The site on this archaeal lipoate–protein ligase poses a problem of mixed chemistry. Two helices and their adjoining loops display aliphatic and aromatic groups among carboxylates, amides and lysines. A binder must cover the nonpolar surface while leaving each polar group either a partner or access to water. The binder here is an antibody Fv, varied one candidate at a time, with each candidate built on the running best and compared with it. All structures and binding changes are computed by structure prediction, and none is measured.

Target sequence: MDSIVKKQFKVAGGKLLKASFSVDEGKLKDVKITGDFFLYPEEAIEGLILSLNDIEFEESIIEKAVSVYLKDNNAEFVGASPNDVAKLFTQEVEDSK

Starting Fv: VH: QVQLVQSGAEVKKTGSSVKVSCKASGYTFTLLPIHWVRQAPGQALEWMGHFIPIRDQIKYNDKFKGRVTLTVDRSMSTAYMELSSLRSEDTAMYYCKTSLVVRHYWGQGTMVTVSS VL: DIVMTQSPDSLAVSLGERATINCKSSQSLDWTDYDLSFVTWYQQKPGQPPKLLIYWGTSRASGVPDRFSGSGSGTDFTLTISSLQAEDVAVYYCQNSKNGVLTFGQGTKVEIK

Backbone model:
């Protein structure tokens, strides 16, 4: 059973994003996303999370999955972008600064 | 697990209508679009349109505009496709499908046979 | 609308040999900046709905054997079965997914020679 990873990412302009997830055989599991963003309609966050389960843990793939879900459901992010979400998951954790 | 279960085969006369149902289970119905795709015997797949439940939005293939009506019943997690003014060339297998990036789910198909 | 054109219409291949299916789109299906494409490949056996094989031009869906691979860019795409098996007898379809409207190639029937 893989450990839950928690990350946060502050986007230029002050937006704060948070994620909780695990990685199993290189694939995302148990995904949760919160933060300083609006998603319209609001319930789209659940579908977005569904679309991220079992995809490869790789920045470009995560970004594409977010982009495709939003487009396919005519949903909108305000205050964050698909790229910001991808960086949230895949950024390296720094111990200093 | 995600499943899309469609209503049974239909035999119809030209000029009538058919309504095919697609019941979704294993996920929250409103989170994914429902597409309708048909296939005449020995022919290619043909997209008819989609319903986006989260936005209550519909888009039709213009080829079918005016004859196809897509609806949903959210309480029953069921999508419906109604095709009116049936012609013999509407004889086909009708599929519902939902789209995810890395996972695609198709109903088992509903054969609709139209005869005079 | 984006037109998808497959070739050949049918293909007979000996067991263990390579099968190659081509698909051309009327517009570029490249996903700029990602080196991927908006091309999906399906396998369909008689009496069954289509089964997802390849998404984004090159990514193998879960449970799809290594012998299936997708390649190509721009307007020219290829599905390759490196060593044909008996269970691979089916019709194969390419599909555009670029603009939320699904358009399919006409299909390629693969048979054992």
């Amino acid at each position: 059973m893989d450990s839950i990873v928690k990350k946060q990412f502050k986007v230029a302009g002050g937006k704060l994003l948070k994620a909780s997830f695990s990685v199993d055989e290189g694939k995302l599991k148990d995904v949760k996303i919160t933060g300083d963003f609006f998603l319209y309609p609001e319930e789209a966050i659940e579908g977005l999370i569904l679309s991220l389960n079992d995809i490869e843990f790789e920045e470009s793939i995560i970004e594409k999955a977010v982009s495709v879900y939003l487009k396919d459901n005519n949903a909108e992010f305000v205050g964050a972008s698909p790229n910001d979400v991808a960086k949230l998951f895949t950024q390296e954790v720094e111990d200093s600064k | 697990q995600v499943q899309l279960v469609q209503s049974g085969a239909e035999v119809k006369k030209t000029g009538s209508s058919v309504k095919v149902s697609c019941k979704a289970s294993g996920y929250t119905f409103t989170l994914l679009p429902i597409h309708w795709v048909r296939q005449a015997p020995g022919q290619a797949l043909e997209w008819m349109g989609h319903f986006i439940p989260i936005r209550d939005q519909i888009k039709y293939n213009d080829k079918f505009k005016g004859r196809v009506t897509l609806t949903v019943d959210r309480s029953m997690s069921t999508a419906y496709m109604e095709l009116s003014s049936l012609r013999s060339e509407d004889t086909a297998m009708y599929y519902c499908k939902t789209s995810l990036v890395v996972r695609h789910y198709w109903g088992q198909g509903t054969m609709v046979t139209v005869s005079s | 609308d984006i037109v998808m054109t497959q070739s050949p219409d049918s293909l007979a291949v000996s067991l263990g040999e390579r099968a190659t299916i081509n698909c051309k789109s009327s517009q570029s299906l490249d996903w700029t900046d990602y080196d991927l494409s908006f091309v999906t490949w399906y396998q369909q056996k008689p009496g069954q709905p289509p089964k997802l094989l390849i998404y984004w031009g090159t990514s193998r869906a879960s449970g799809v054997p290594d012998r299936f691979s997708g390649s190509g860019s721009g307007t020219d795409f290829t599905l390759t079965i490196s060593s044909l098996q008996a269970e691979d007898v089916a019709v194969y379809y390419c599909q555009n997914s670029k603009n939320g409207v699904l358009t399919f190639g006409q299909g390629t029937k693969v048979e054992i020679k």

Residues are numbered sequentially along each chain, not by an antibody convention. The prefixes H: and L: mark the heavy and light chains, and residues without a prefix belong to the target.

In the starting model, CDR-H1 lies against one helix, where H:Leu31 packs on Glu46 and Gly47, and its backbone also hydrogen-bonds to Tyr69 of the second helix. CDR-H2 covers the region around Pro41, Asn73 and Asn74. CDR-H3 spans both helices, with H:Leu100 on Leu50 and Ser51, H:Val101 on Ala65 and Val68, and H:Arg103 in a salt bridge with Asp54. The light chain gathers around Lys64.

With H:Ile54Phe, predicted affinity falls sharply. The original isoleucine, in CDR-H2, packs against Pro41, Glu43, Ala44 and Asn73, whereas the phenylalanine variant cannot be placed on the target with confidence. A rigid, flat ring may be too broad for the space these residues enclose, although without a reliable complex no particular clash can be identified. The starting Fv remains the running best.

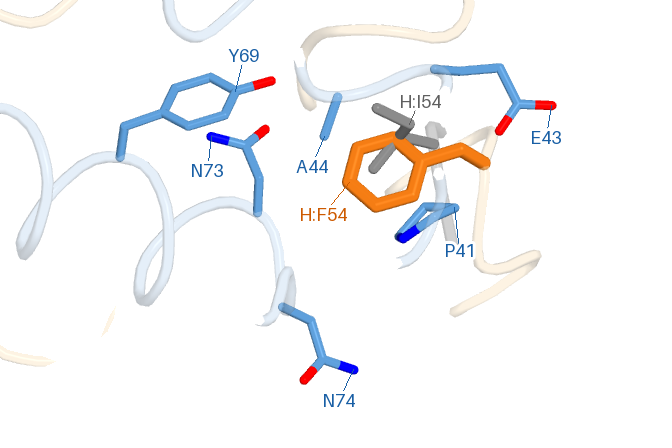
H:Ile54Phe near Pro41, Glu43, Ala44, Tyr69, Asn73 and Asn74, with the old side chain gray, the new one orange and target residues blue, as in all close-ups. Here and below, any dashes link polar atoms that lie close in one sampled model; only those that persist from model to model count as bonds in the text.

H:Leu100Tyr is predicted to be severely damaging. Leucine at this CDR-H3 position rests on Leu50 and Ser51, and with tyrosine the model finds no dependable binding arrangement. The likely difficulty is the longer, stiffer side chain, which must fit against a helix that has little freedom to move aside. Leucine is retained.

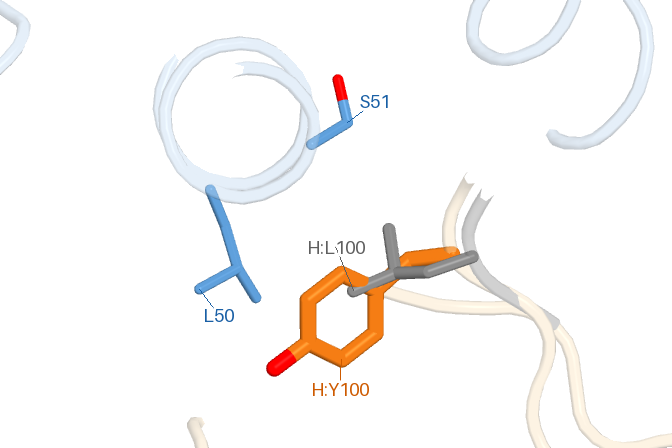
H:Leu100Tyr beside Leu50 and Ser51.

On H:Leu100Ala, the modelled interface improves. Alanine keeps the contact with Ser51 and gives up the one with Leu50, which is now touched by H:Tyr27. The neighboring H:Val101 gains packing on Ser51 and Tyr69, while L:Tyr34 loses Ser60. Together with the tyrosine result, this suggests that space at H:100 is limited and that a methyl group lets the loop settle more fully between the helices. This candidate becomes the running best.

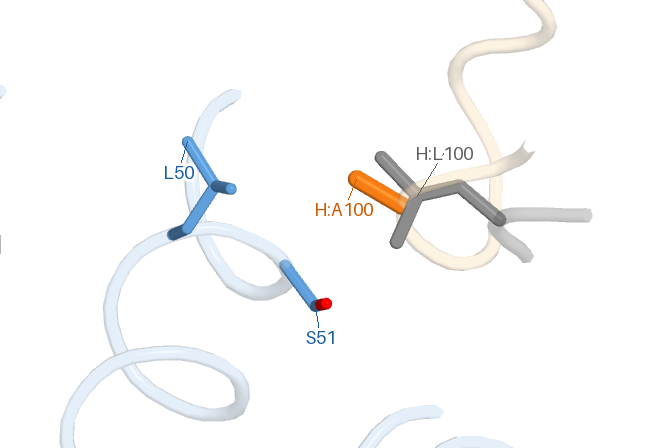
H:Leu100Ala beside Leu50 and Ser51.

The L:Trp31Ile candidate is predicted to bind more weakly. The indole of this CDR-L1 tryptophan lies on Lys64 and Val68, but isoleucine makes no persistent contact with the target. Although it is still hydrophobic, the shorter, branched side chain apparently cannot reach the same surface and offers nothing to the lysine's charge in exchange. The substitution is not kept.

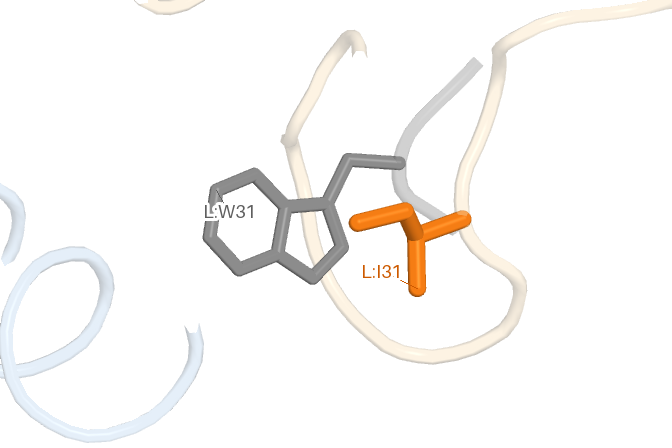
L:Trp31Ile, with the old binder laid onto the new pose and no target residue close enough to be drawn.

H:Gln57Met is predicted to be tolerated, with essentially no change. The glutamine in CDR-H2 hydrogen-bonds to Asn74, and methionine, similar in length but lacking the amide, packs against that residue instead. The hydrogen bond therefore seems to carry little net weight, as is common where water can serve as an alternative partner. Glutamine stays in the running best.

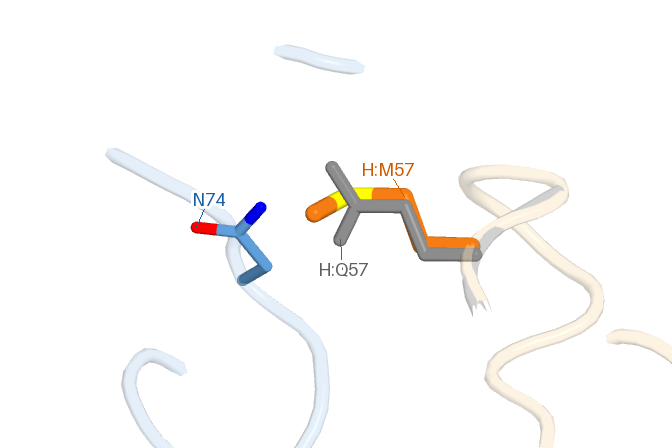
H:Gln57Met next to Asn74.

With H:Tyr27Ile, the modelled interface deteriorates drastically. In the running best this CDR-H1 tyrosine packs on Leu50, and its replacement leaves no trustworthy pose. The loss of that contact alone hardly explains so large an effect. An aromatic residue at this position often helps to brace CDR-H1, so a change in loop shape is a plausible contributor. Tyrosine is kept.

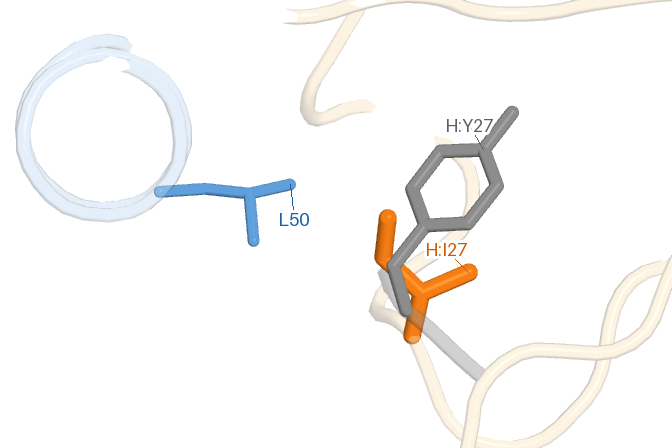
H:Tyr27Ile next to Leu50.

H:Ser99Ala leaves predicted affinity about where it was. Neither serine nor alanine at this CDR-H3 position holds a steady contact with the target. Removing the hydroxyl thus appears to cost nothing and to create nothing, and the running best is unchanged.

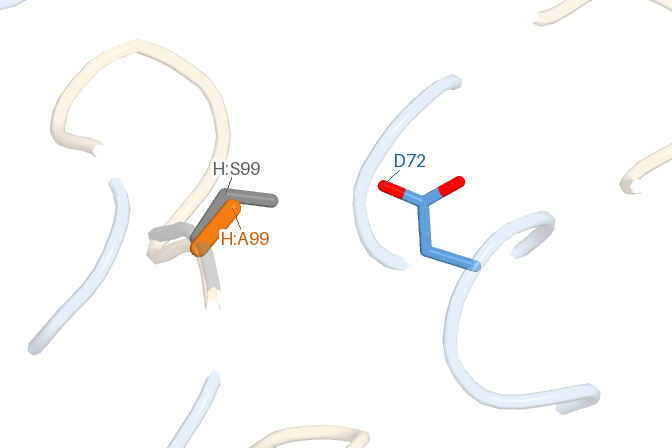
H:Ser99Ala in the vicinity of Asp72.

H:Ile54Met is computed to be strongly favorable. In the running best, isoleucine touches Pro41, Ala44 and Asn73, and methionine keeps these while also reaching Glu43. Nearby, H:Thr30 gains a hydrogen bond to Glu43 and H:Leu31 packs against it, while H:Val102 picks up Asp54. Methionine is unbranched and flexible, so it can probably follow a contour that suits neither β-branched isoleucine as well nor the phenylalanine ring at all, allowing CDR-H1 to close on the start of the helix. The substitution is carried forward alongside H:Ala100.

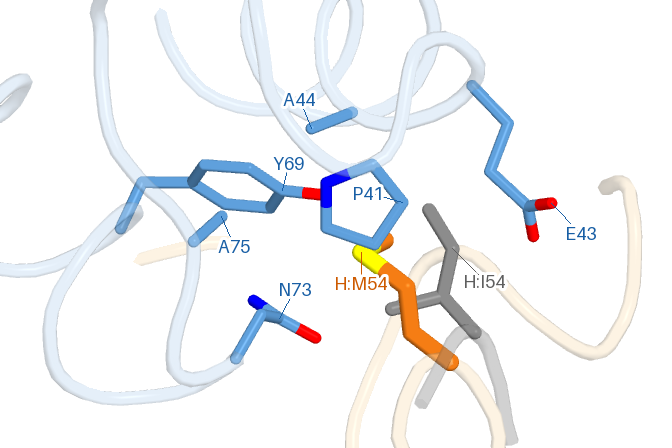
H:Ile54Met among Pro41, Glu43, Ala44, Tyr69, Asn73 and Ala75.

The pair H:Tyr27Ala/L:Ser59Trp is predicted to bind far more weakly. H:Tyr27 by now only grazes Leu50, and alanine has no lasting contact. In CDR-L2, a serine that brushes Glu56 becomes a tryptophan packed on Ile61, and H:Pro33 gains contact with Asn73. Against these additions, CDR-H1 loses the H:Thr30 hydrogen bond to Glu43, the packing of H:Leu31 on Glu43 and the backbone hydrogen bond from H:Leu31 to Tyr69. This pattern fits a supporting role for the tyrosine, but the effects of the two substitutions cannot be separated. Neither is adopted.

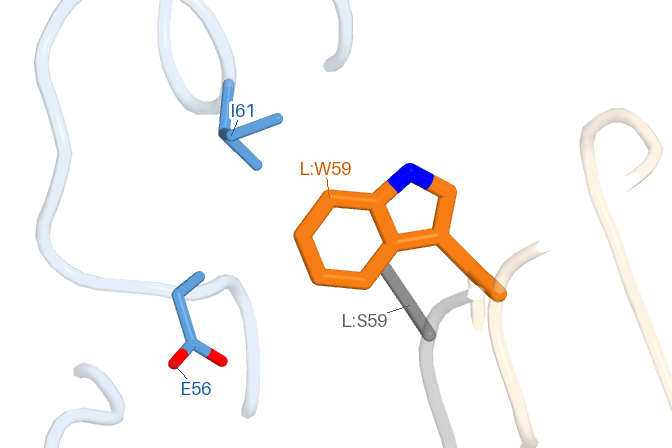
L:Ser59Trp with Glu56 and Ile61.

Predicted affinity falls with H:Tyr27Arg. Arginine trades the tyrosine's marginal contact with Leu50 for a salt bridge to Glu46, while H:Thr28 meets Leu50 and H:Pro33 meets Asp72 and Asn73. However, H:Thr30 and H:Leu31 both lose Glu43, and L:Tyr34 loses Lys64. The new ion pair seems to come at the price of a shifted CDR-H1. Isoleucine, alanine and arginine at this position all occur in poorer candidates, consistent with the ring helping to position the loop, and tyrosine remains.

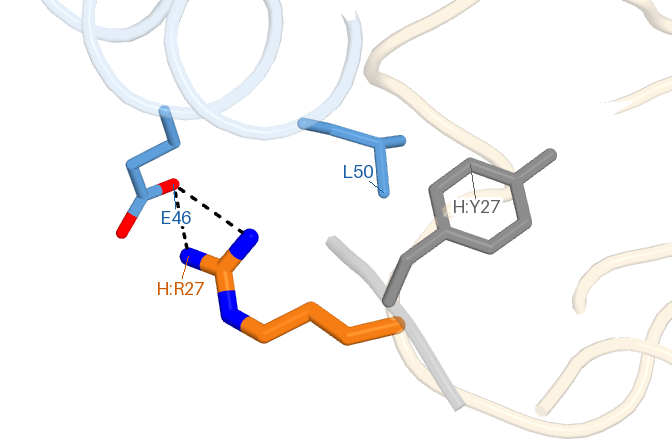
H:Tyr27Arg with Glu46 and Leu50.

H:Thr30Arg/L:Tyr55Leu is computed to be neutral. In CDR-H1, the threonine's hydrogen bond to Glu43 becomes an arginine salt bridge to the same carboxylate. In the light-chain framework, a tyrosine that just reaches Asp54 gives way to a leucine with no stable contact. One polar partner for Glu43 may be about as good as another, though opposing effects of the two substitutions could also cancel. The running best stands.

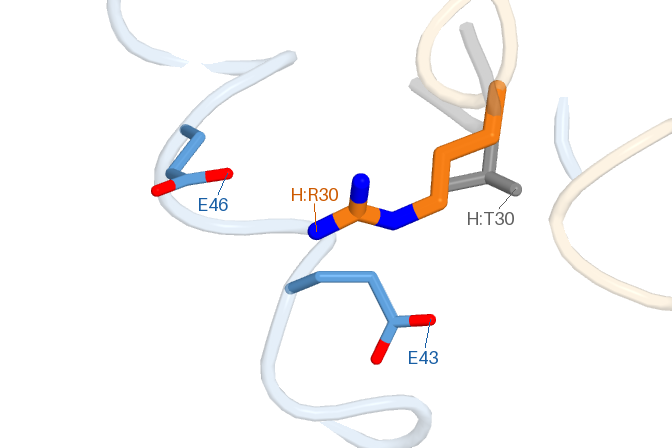
H:Thr30Arg with Glu43 and Glu46.

H:Val101Leu is computed to be highly unfavorable. Leucine touches the same residues as valine, namely Ser51, Ala65, Val68 and Tyr69, so the local contacts do not explain the result. Farther away, H:Thr30 loses its hydrogen bond to Glu43 and H:Pro33 gains Asn73. One reading is that valine already fills the groove between the helices, and an extra methylene with different branching displaces the heavy chain. Valine is retained.

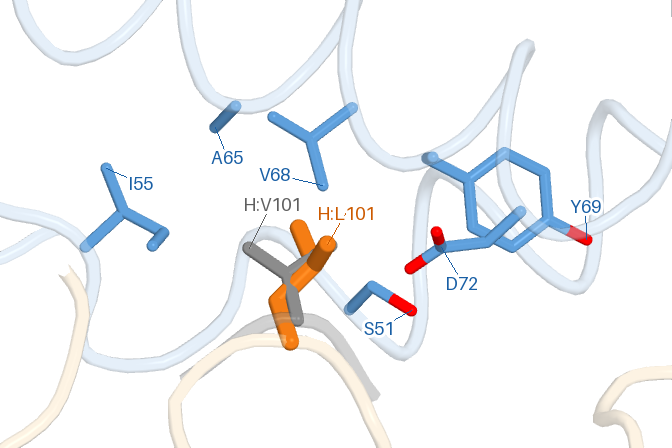
H:Val101Leu among Ser51, Ile55, Ala65, Val68, Tyr69 and Asp72.

H:Ser99Leu/L:Trp31Asp is predicted to be advantageous. Where serine had no steady contact, leucine lightly touches Asp72. Aspartate gives up the tryptophan's packing on Lys64 and Val68 and forms a salt bridge with Lys64. In CDR-H3, H:Val102 loses Asp54 and H:Arg103 loses its hydrogen bond to the Asn53 backbone. A carboxylate can engage the lysine's charged tip, which may explain why the tryptophan can be spared here when it could not be exchanged for isoleucine. Neither substitution is tested alone, however, so the gain belongs to the pair. Both enter the running best.

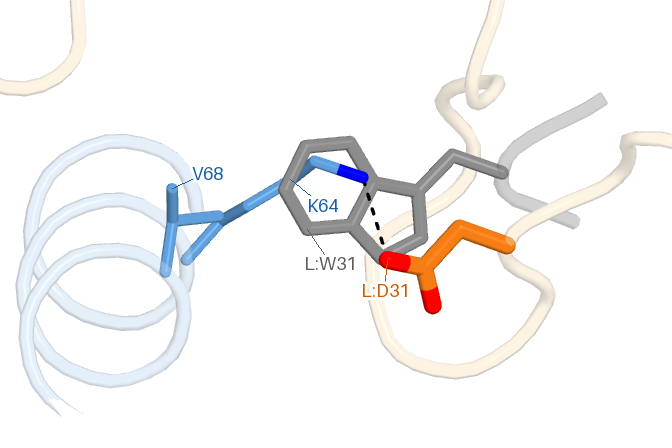
L:Trp31Asp with Lys64 and Val68.

The modelled interface deteriorates markedly with H:Leu32Asp. This CDR-H1 leucine packs on Leu50, whereas aspartate leaves it and makes only glancing contact with Asn73. CDR-H3 shifts as well: H:Ala100 loses Ser51, and H:Val101 loses Ser51 and Ala65 while gaining Gly47. New packing of H:Pro33 on Asn73 and H:Leu99 on Asp72 does not compensate. A carboxylate is probably costly to desolvate beside this nonpolar patch, and it cannot replace the leucine-to-leucine contact. The substitution is discarded.

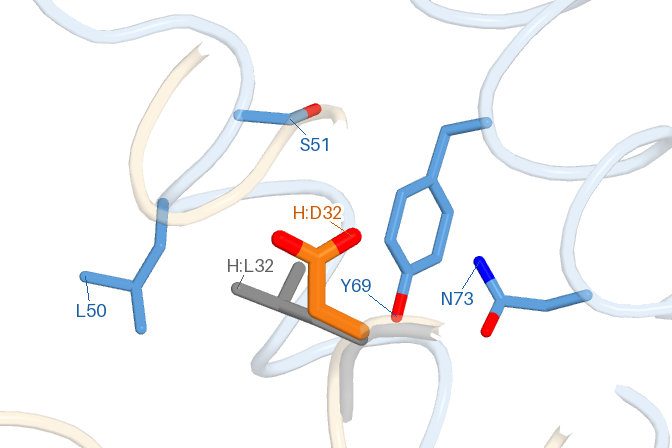
H:Leu32Asp with Leu50, Ser51, Tyr69 and Asn73.

For L:Asp31Tyr/L:Phe38Glu, predicted affinity is essentially unchanged. Tyrosine packs on Lys64 in place of the aspartate's salt bridge, while glutamate, replacing a CDR-L1 phenylalanine that scarcely touches Lys64, forms a salt bridge of its own to that lysine. L:Asp35 also pairs with Lys71, but packing is lost between L:Tyr34 and Glu63, L:Leu36 and Lys64, and L:Trp56 and Val68. The exchange suggests that Lys64 can receive its counter-charge from more than one position. The running best is not replaced.

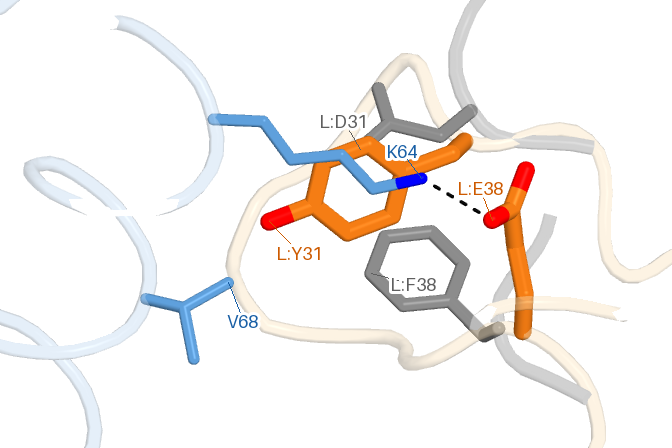
L:Asp31Tyr/L:Phe38Glu with Lys64 and Val68.

L:Asp31Glu is predicted to be tolerated, without clear gain or loss. Glutamate preserves the salt bridge to Lys64 and adds packing against it, while L:Trp56 loses Val68. The flexible lysine can presumably accommodate either length of acid, and aspartate is kept.

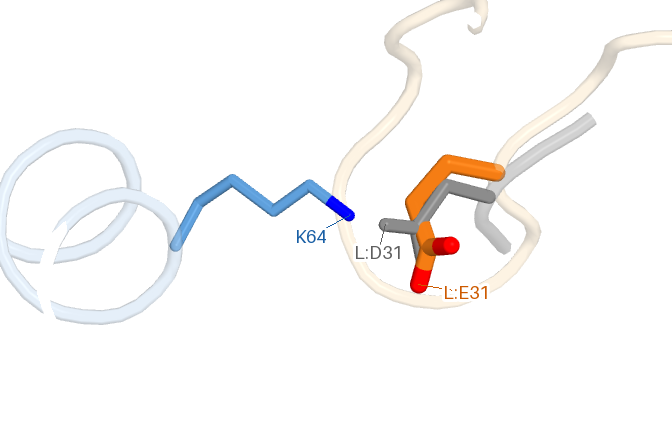
L:Asp31Glu next to Lys64.

The best design overall is H:Ile54Met/H:Ser99Leu/H:Leu100Ala/L:Trp31Asp. It is predicted to bind far more tightly than the starting Fv, and its interface is modelled with confidence.

Final Fv: VH: QVQLVQSGAEVKKTGSSVKVSCKASGYTFTLLPIHWVRQAPGQALEWMGHFIPMRDQIKYNDKFKGRVTLTVDRSMSTAYMELSSLRSEDTAMYYCKTLAVVRHYWGQGTMVTVSS VL: DIVMTQSPDSLAVSLGERATINCKSSQSLDDTDYDLSFVTWYQQKPGQPPKLLIYWGTSRASGVPDRFSGSGSGTDFTLTISSLQAEDVAVYYCQNSKNGVLTFGQGTKVEIK

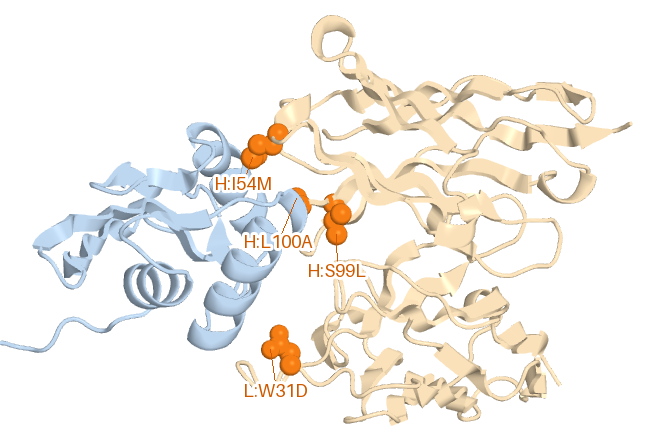
The whole final complex, with the target pale blue, the binder pale orange and the side chains that differ from the start as orange spheres.

For this target, the predictions favor a closely sized nonpolar core in the heavy chain. H:101 is best as valine against Ser51, Ala65, Val68 and Tyr69, with a small residue such as alanine beside it at H:100. H:54 prefers flexible methionine against Pro41, Glu43, Ala44 and Asn73. In CDR-H1, the models favor a hydrophobic H:32 on Leu50 and tyrosine at H:27, despite its slight direct contact. H:Leu31 on the first helix, H:Arg55 at Asn74, H:Arg103 at Asp54 and L:Trp56 on the second helix also carry the modelled interface, although no substitution tests them.

The polar positions appear more permissive. The predictions are compatible with threonine or arginine at H:30 facing Glu43, glutamine or methionine at H:57, and either acid at L:31 facing Lys64, an arrangement whose benefit is seen only in company with H:Leu99. They disfavor aromatic rings at H:54 and H:100, leucine at H:101, a carboxylate at H:32, isoleucine at L:31, and the replacement of H:Tyr27, even when that replacement gains a salt bridge.